Substitutions in a nanobody designed against a Metamycoplasma auris DUF1292 protein

The target is a DUF1292 domain-containing protein from Metamycoplasma auris.

Target sequence: MIKETKKNKINIFSAEREIILEDDEKIYSVFEIEENGNIFAVFATHEALIFAQRKEDEIIEIEDEAIIDILFDVLEKFFEENDLVDKEGNIITHNYFNDEAFEETK

Starting nanobody sequence: QVQLQESGGGLVQAGGSLRLSCAASGSYDSILAMGWYRQAPGKEREQVAGITDDGDTKYADSVKGRFTISRDNDTVYLQMNSLKPEDTAVYYCAALVRGGGRFYWLKPYWGQGTQVTVSS

Structure prediction before any mutation:
């Protein structure tokens, strides 16, 4: 009977989440999962989400498309419970996704 | 790099119908989903309907049975029947786009909005 299910607010542009790529582009960790000893993650830029593998101190492409599907499922559940906010506290979750892309979590 | 162009809004009497259209153009790999949102003055934006590239649809409870979303390639439509004054809002087209490049990335795009006004 929970009526007030306010989402957790996550300051996405915090220094703890920041990773700087080779071309000086900044990305910010949204969440990570571990699968078979490997770390896979979703990152946010200021404009988009990126799915990637974290290997030691590097970010590399995900080779297994089944992992992409897993990350989509986790991301959908993540946004059911969490919102992303900017440094001013504005909710910016809708800058990164449309609800219809996350098909089935009912 | 992606633009969504909406059309079909306007003024209509309660009980009437409108058909909204939205075409995507620009540079992208694929569009995973398209849909419609609406926002009335003083209210938060809400999802109205969505459709995936596999053809799965979903609807807000308030429009089920009255609105139908459909998709032809990268053009999405919203058939709105039995319109009520409470459907009055700015309607926004939305698309979730898979981009090319080094990583698997996703970006939503939004149209400029089209006004739908339902008079009693």
């Amino acid at each position: 009977m929970i009526k007030e299910t306010k989402k957790n607010k996550i300051n996405i542009f915090s220094a703890e989440r920041e990773i700087i790529l080779e071309d000086d582009e900044k990305i910010y960790s949204v969440f990570e999962i571990e699968e078979n000893g490997n770390i896979f993650a979703v990152f946010a830029t200021h404009e988009a989400l990126i799915f990637a593998q974290r290997k030691e101190d590097e970010i590399i492409e995900i080779e297994d498309e089944a992992i992409i599907d897993i990350l989509f499922d986790v991301l959908e559940k993540f946004f059911e419970e969490n919102d992303l906010v900017d440094k001013e506290g504005n909710i910016i979750t809708h800058n990164y996704f449309n609800d219809e892309a996350f098909e089935e979590t009912k | 790099q992606v633009q969504l162009q909406e059309s079909g809004g306007g003024l209509v009497q309660a009980g009437g119908s409108l058909r909204l259209s939205c075409a995507a153009s620009g540079s992208y790999d694929s569009i995973l989903a398209m849909g419609w949102y609406r926002q009335a003055p003083g209210k938060e934006r809400e999802q109205v309907a969505g459709i995936t590239d596999d053809g799965d649809t979903k609807y807000a409870d308030s429009v089920k049975g009255r609105f139908t979303i459909s998709r032809d390639n990268d053009t999405v439509y919203l058939q709105m029947n039995s319109l009520k004054p409470e459907d009055t809002a700015v309607y926004y087209c939305a698309a979730l786009v898979r981009g090319g490049g080094r990583f698997y990335w996703l970006k939503p795009y939004w149209g400029q909005g089209t006004q739908v006004t339902v008079s009693s």

All structures here are predictions, and every change in binding is a computational model's assessment of them rather than a measurement.

1. The first round applies D56V/A95N/F103G/P108V to the starting design, the initial reference. In the binder's CDR3, F103 lies against target I50, A52, I59, I60 and E61, P108 rests on target Y96 and F97, and A95 grazes target N98; D56 in CDR2 has no stable contact. Predicted affinity falls sharply, and the set is discarded. No reliable binding mode emerges. Loss of the F103 ring is a plausible cause, but the four effects cannot be separated.

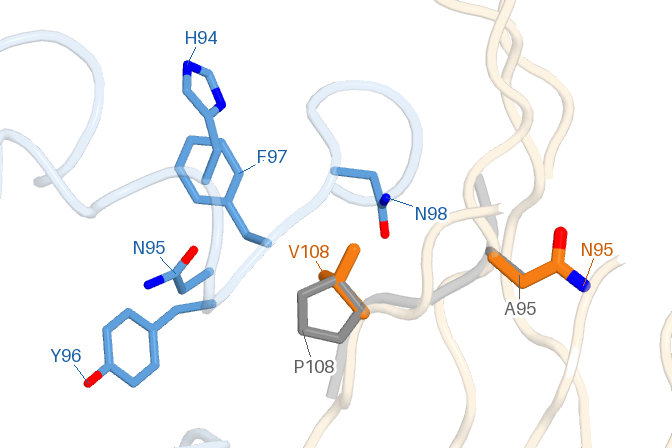
P108V and A95N, overlaid on the reference pose near target H94 to N98, with old side chains gray, new ones orange and target residues blue. Here and below, any dashes link polar atoms that lie close in one sampled model; the description keeps to bonds found in a majority of the models.

2. A33V/K58A/F103T/Y104S replaces two CDR3 aromatics: F103, on the patch around target I50, and Y104, which pairs backbones with target F51 and touches F51, I68 and F72. Binder A33 and K58 have no steady partners. The predicted effect is strongly negative, so the reference stands. The variant cannot be placed with confidence, perhaps because small polar side chains leave both nonpolar surfaces uncovered, though no substitution is isolated.

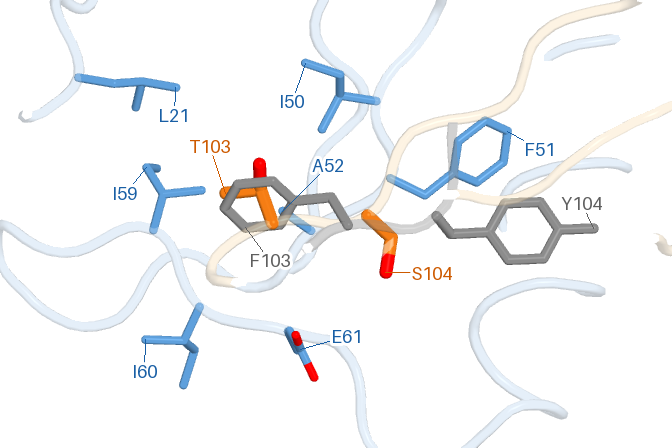
F103T and Y104S beside target I50, F51, A52, I59 and I60.

3. F103H alone changes the ring that covers target I50, A52, I59, I60 and E61. It is predicted to weaken binding and is not kept. Histidine still meets the isoleucines but loses A52 and E61, while binder K107 gains contact with target A48. A smaller, more polar ring probably suits these largely hydrophobic strands less well.

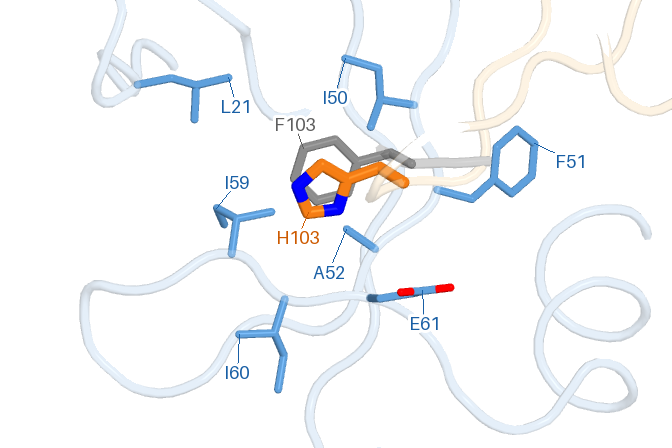
F103H with target I50, A52, I59, I60 and E61.

4. G35H adds a side chain at a CDR1 position with no consistent target contact. Predicted affinity rises, and the variant becomes the reference. H35 lies against target N98 and D99, and binder framework residue Y37 gains a hydrogen bond to the N98 backbone. Histidine appears to fill space that glycine leaves empty beside this polar loop.

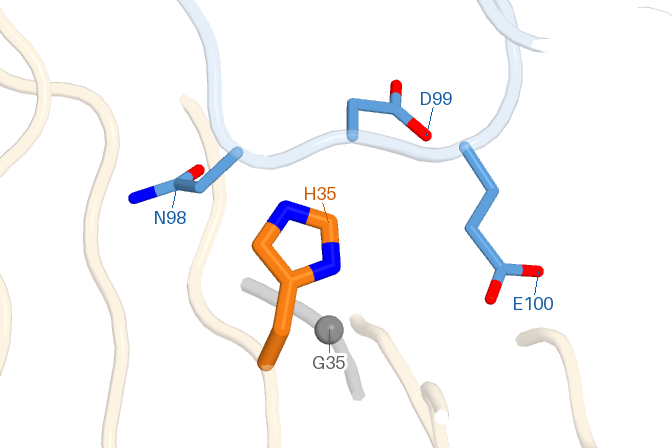
G35H near target N98, D99 and E100.

5. F103W enlarges the binder ring that now contacts target I50, A52, I59 and I60. The predicted effect is negative, and phenylalanine stays. Tryptophan touches the same residues, so the contacts do not explain the difference. Taken with F103H, the result suggests a site sensitive to ring size and shape, where aromatic character alone is not enough.

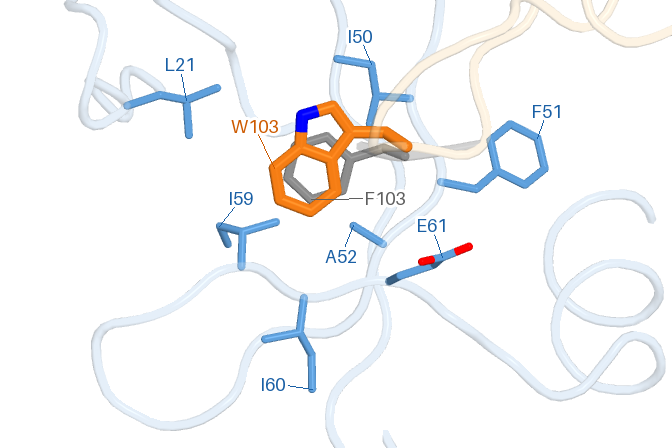
F103W with target I50, A52, I59 and I60.

6. S30V alters a CDR1 serine that has no lasting contact with the target. Predicted affinity falls, and the reference is unchanged. Valine finds no partner either, leaving no explanation at the interface.

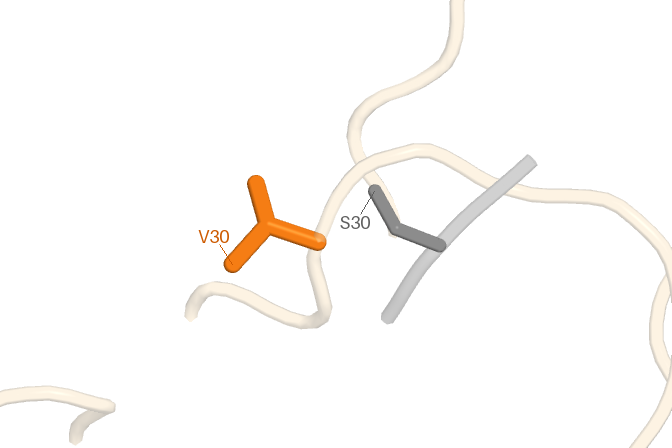
S30V, with no target residue near enough to be drawn.

7. Y104F removes the hydroxyl from the CDR3 tyrosine that pairs with the backbone of target F51 and lies against F51, I68 and F72. The substitution is predicted to weaken binding, so tyrosine is retained. Phenylalanine preserves all these contacts. The hydroxyl therefore seems to contribute, although the contacts in this comparison do not show how.

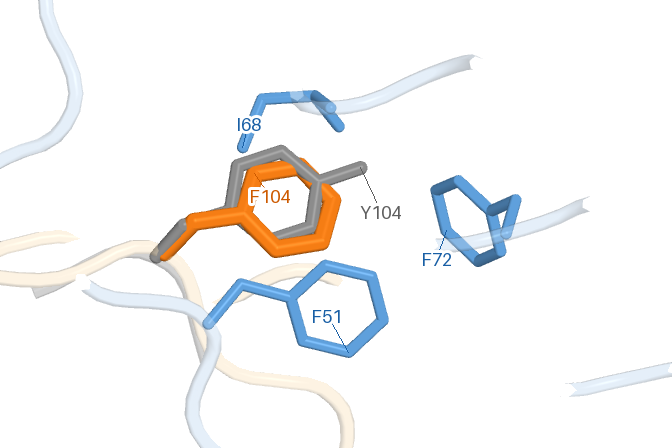
Y104F among target F51, I68 and F72.

8. H35L/A95Y/Y104M/L106W changes four interface residues. Binder H35 touches target N98 and D99, and binder A95 has a backbone hydrogen bond to N98. Binder Y104 and L106 pair with the backbones of target F51 and L49, respectively, and both touch target F72. Predicted affinity falls steeply, and none of the substitutions is kept. The model finds no dependable pose. Disturbing the polar loop contacts and the hydrophobic contacts together may be too much, but individual effects are unresolved.

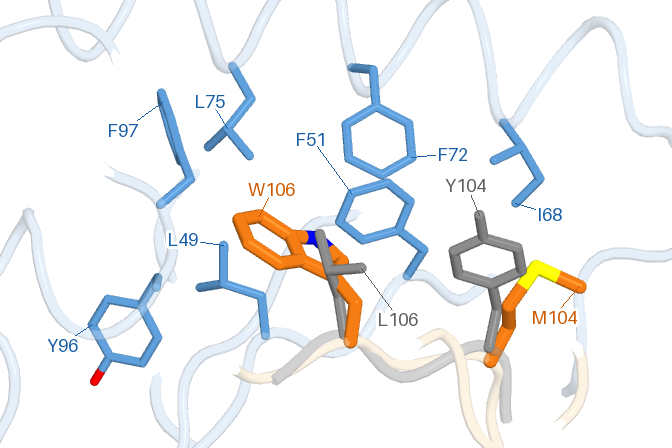
L106W and Y104M near target L49, F51, I68, F72 and F97.

9. L96V shortens a CDR3 leucine resting on target F97. The predicted effect is large and negative, and leucine remains. V96 still touches F97 and adds packing and a backbone hydrogen bond with target N98, but binder P108 loses its contact with F97. A shorter side chain branched close to the backbone may alter how CDR3 sits, at a cost the new contacts do not repay.

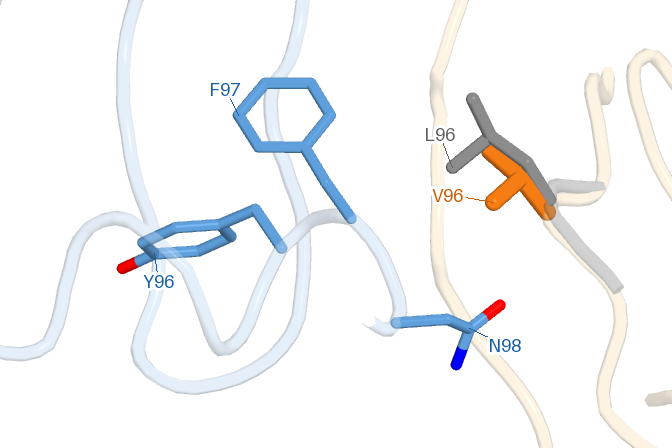
L96V beside target Y96, F97 and N98.

10. S30V/L32K/A33N/T52S spans CDR1 and CDR2. Of the old residues, only L32 has a steady partner, target F72. The combination is predicted to strengthen binding and becomes the reference. K32 keeps the F72 contact and N33 hydrogen-bonds to target D99, while V30 and S52 make no stable contact. New hydrogen bonds also join binder H35 to target N98, binder Q47 to D99, and binder K58 to the target E100 backbone. Binder A94 loses contact with N98, as does binder Y104 with F72. The richer polar network probably outweighs these losses, though no single substitution can be credited. S30V, unfavorable alone in round 6, may simply be carried along.

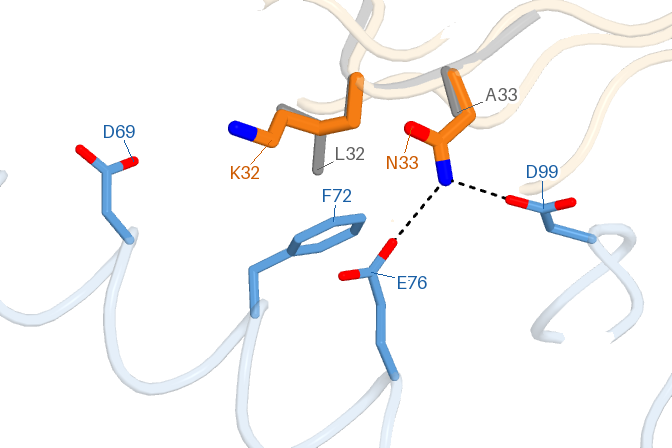
A33N and L32K near target D69, F72, E76 and D99, with the old binder overlaid on the new pose.

11. Y59G removes a CDR2 ring that only brushes target F102. Predicted affinity is essentially unchanged, and the reference keeps tyrosine. G59 makes glancing contact with target F102, E103 and E104, and binder R102 gains a salt bridge to target E22. The ring seems to add little at this edge of the interface.

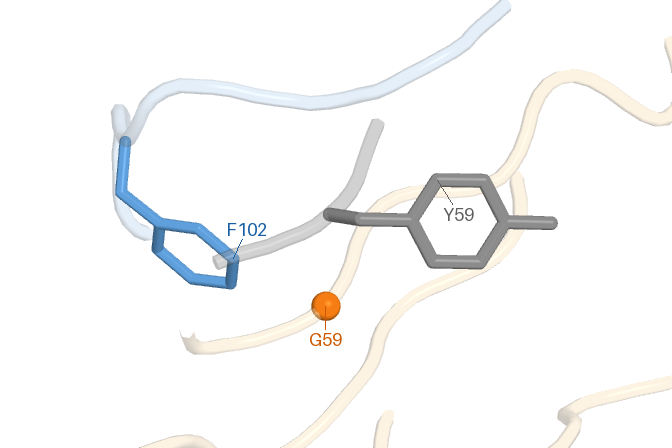
Y59G beside target F102.

12. P108Y replaces the CDR3 proline seated against target N95, Y96 and N98. Predicted affinity falls markedly, so proline is kept. Y108 pairs backbones with Y96 and touches target Y96, F97 and N98. However, binder N33 and H35 lose their hydrogen bond and packing, respectively, with target D99, and binder Y37 trades its bond to the N98 backbone for another to that residue. Exchanging the compact, rigid proline apparently unsettles the neighboring polar network.

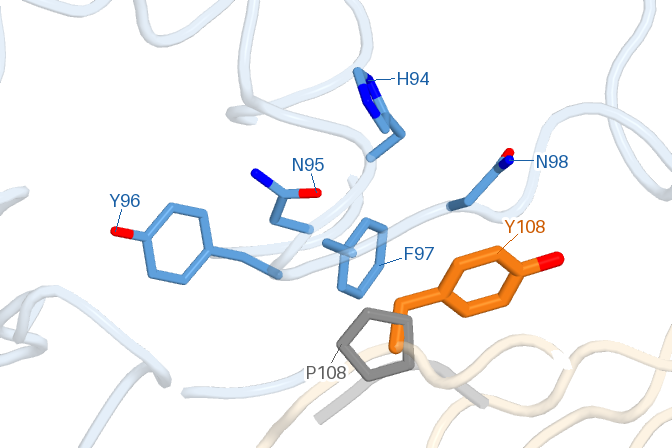
P108Y along target H94 to N98.

13. This round tests K32L/K58N/L96R/F103T. Binder K32 touches target F72; binder K58 engages target D99, E100 and F102, the first through a salt bridge; binder L96 contacts target F72 and F97; and binder F103 covers the target I50 patch. The predicted effect is strongly negative, and the set is dropped. No trustworthy complex is obtained. A lost salt bridge, a charge placed among aromatic rings and a missing phenyl group could each contribute.

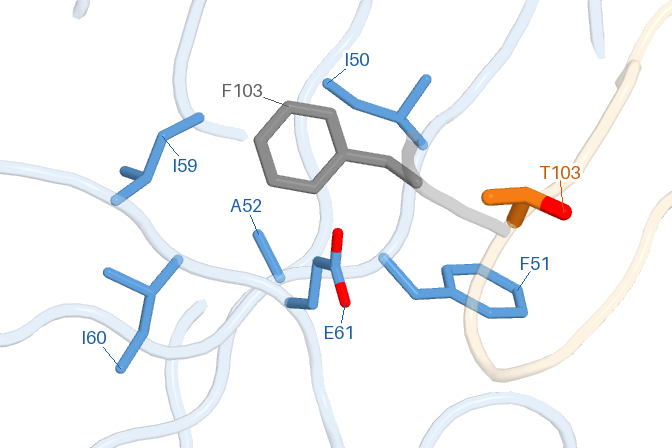
F103T overlaid on the reference pose near target I50, A52, I59, I60 and E61.

14. L106T changes a CDR3 leucine that pairs with the target L49 backbone and nestles among target L49, F51, F72 and F97. It is predicted to weaken binding greatly and is not adopted. T106 keeps the backbone bond and touches F51 and F72, but loses packing against L49 and F97. The binder shifts, and its N33, H35 and Q47 lose hydrogen bonds to target N98 or D99. Leucine's nonpolar reach likely helps set the orientation on which those bonds depend.

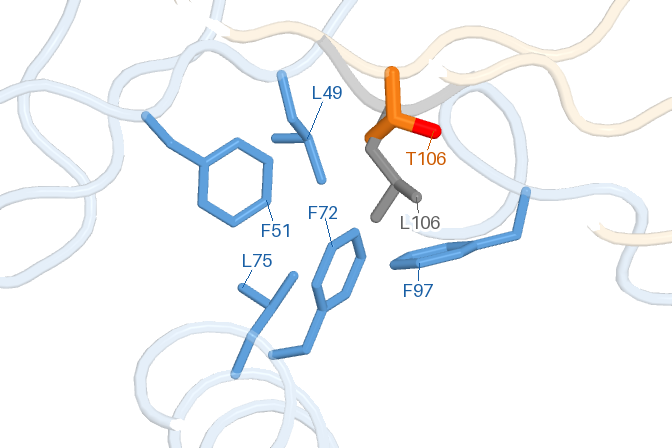
L106T among target L49, F51, F72, L75 and F97.

15. R98V replaces a CDR3 arginine that lies against target I68 and forms a salt bridge with D69 on the same helix. The predicted effect is positive, making this variant the reference. V98 only grazes target F51 and I68. Binder N33 gains contact with target F72, and binder R102 a salt bridge to target D23; meanwhile, binder K107 loses its bridge to target E47, and binder D53 approaches the like-charged D69. With so little contact from valine itself, the benefit may be indirect, arising as the surrounding loops settle differently.

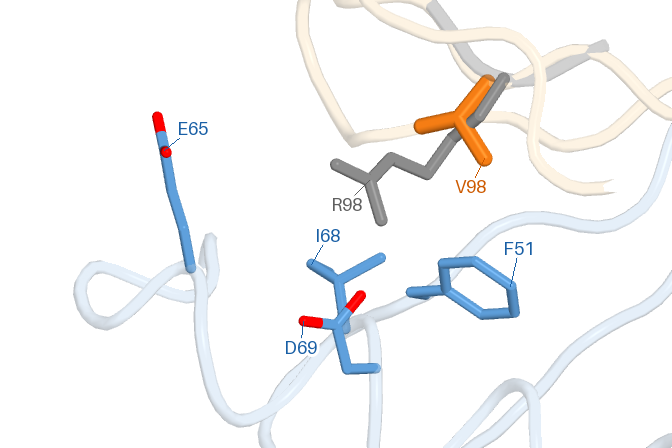
R98V near target F51, E65, I68 and D69.

16. R102L removes the CDR3 charge paired with target D23. Predicted affinity falls sharply, and arginine stays. L102 scarcely reaches target E61, and binder N33 loses its contact with target F72 and its hydrogen bond to target E76. Binder K107 regains its bridge to target E47 and binder D53 is no longer close to target D69, but these changes do not compensate. A long, positive side chain probably suits the acidic loop around D23 in a way leucine cannot.

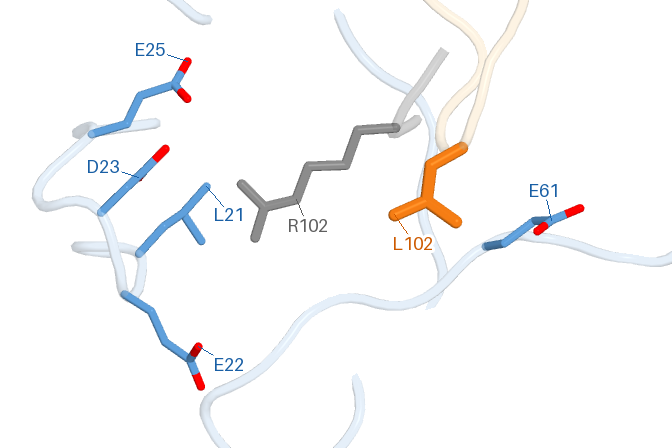
R102L near target E22, D23, E25 and E61.

17. P108T puts a small polar residue in place of the proline contacting target N95, Y96 and N98. The substitution is predicted to weaken binding substantially, leaving the reference as it is. T108 hydrogen-bonds along the target backbone from N95 to N98, and binder L106 gains target L75. Yet the pose moves: binder K32 loses a salt bridge to target D69, and binder N33 loses target F72 and E76. As with P108Y, local bonds come at the expense of CDR1 contacts, suggesting that proline holds a shape the wider interface needs.

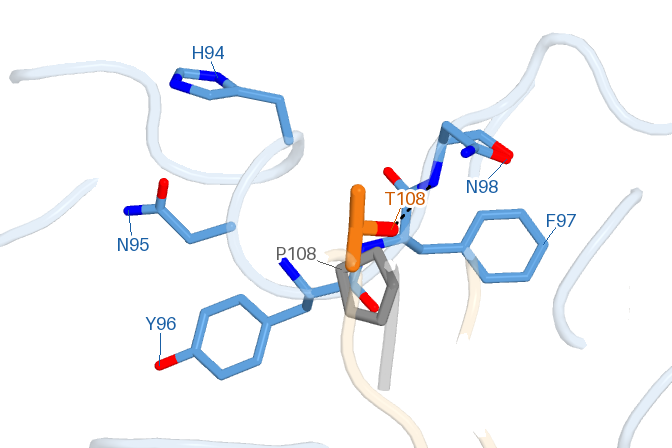
P108T along target H94 to N98.

18. N33D/K58M/Y59V/Y109F involves all three CDRs. Binder N33 touches target F72 and hydrogen-bonds to target E76 and D99, while binder K58 engages target D99, E100 and F102. Binder Y59 skims F102, and binder Y109 has a backbone hydrogen bond to target N98. The predicted effect is strongly negative, and the set is rejected. D33 sits near the like-charged E76, M58 only brushes target E104 and K106, V59 has no stable contact, and F109 keeps the backbone bond. Binder H35 loses its bonds to N98 and its packing with D99, although binder L96, K107 and P108 gain contacts. Adding a negative charge and removing a positive one beside an acidic surface is a likely cause, but neither change is tested alone.

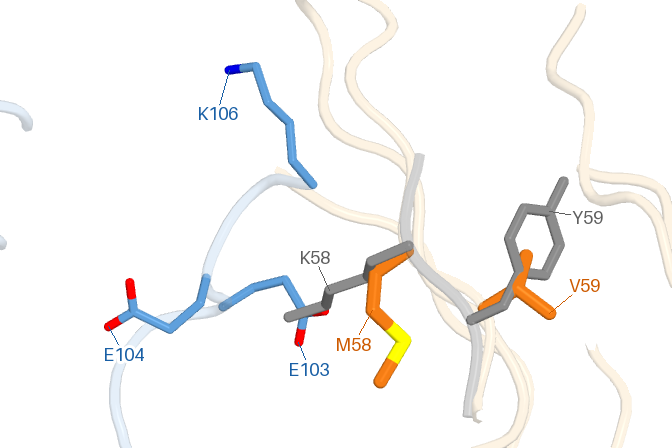
K58M and Y59V near target E103, E104 and K106, with the old binder overlaid on the new pose.

19. F103T, now on its own, removes the ring lying across target I50, A52, I59, I60 and E61. Predicted affinity falls steeply, and the reference is retained. The binder can no longer be docked reliably, presumably because threonine is too small and polar to cover the patch. This substitution could be enough to account for rounds 2 and 13, though their other changes may also do harm.

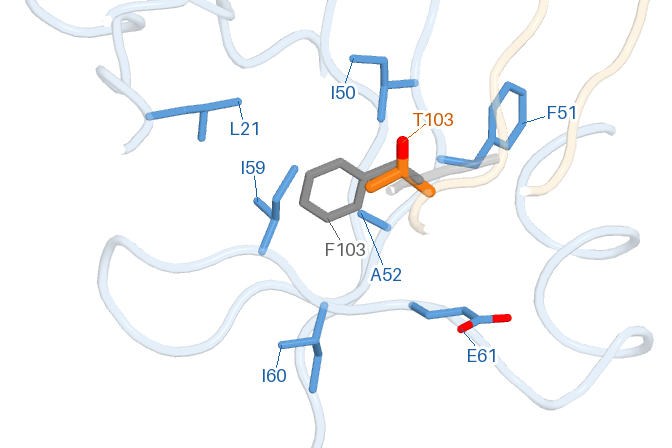
F103T with target I50, A52, I59, I60 and E61.

The best design is the reference from round 15. It carries S30V/L32K/A33N/G35H/T52S/R98V and is predicted to bind far more strongly than the starting nanobody.

Final nanobody sequence: QVQLQESGGGLVQAGGSLRLSCAASGSYDVIKNMHWYRQAPGKEREQVAGISDDGDTKYADSVKGRFTISRDNDTVYLQMNSLKPEDTAVYYCAALVVGGGRFYWLKPYWGQGTQVTVSS

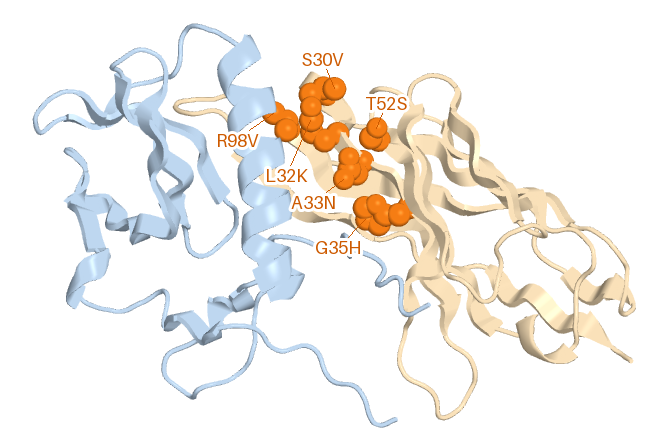
The final complex, with the target pale blue, the binder pale orange and side chains that differ from the start as orange spheres.

Against this target, the predictions favor a CDR3 that pairs its backbone with the target strand at L49 and F51 and covers the adjoining hydrophobic surfaces. Binder position 103 does best with phenylalanine, ahead of histidine, tryptophan and especially threonine. Position 104 prefers tyrosine, whose hydrogen bond to target E65 in the final model may explain its advantage over phenylalanine. Leucines at binder positions 96 and 106 suit target F72 and F97, and proline at 108 appears to maintain the overall fit.

Around this core, the predictions favor hydrogen-bond donors and positive charges. Binder N33, H35, Y37, Q47 and K58 engage the target loop from N98 to E100, while binder K32 and R102 pair with target D69 and D23, respectively. Not every salt bridge is worth keeping, since valine outperforms arginine at binder position 98. The changes to avoid are shrinking the hydrophobic anchors, removing the charge at binder position 102, trading the wider polar network for local backbone bonds and, less certainly, making the binding face more negative.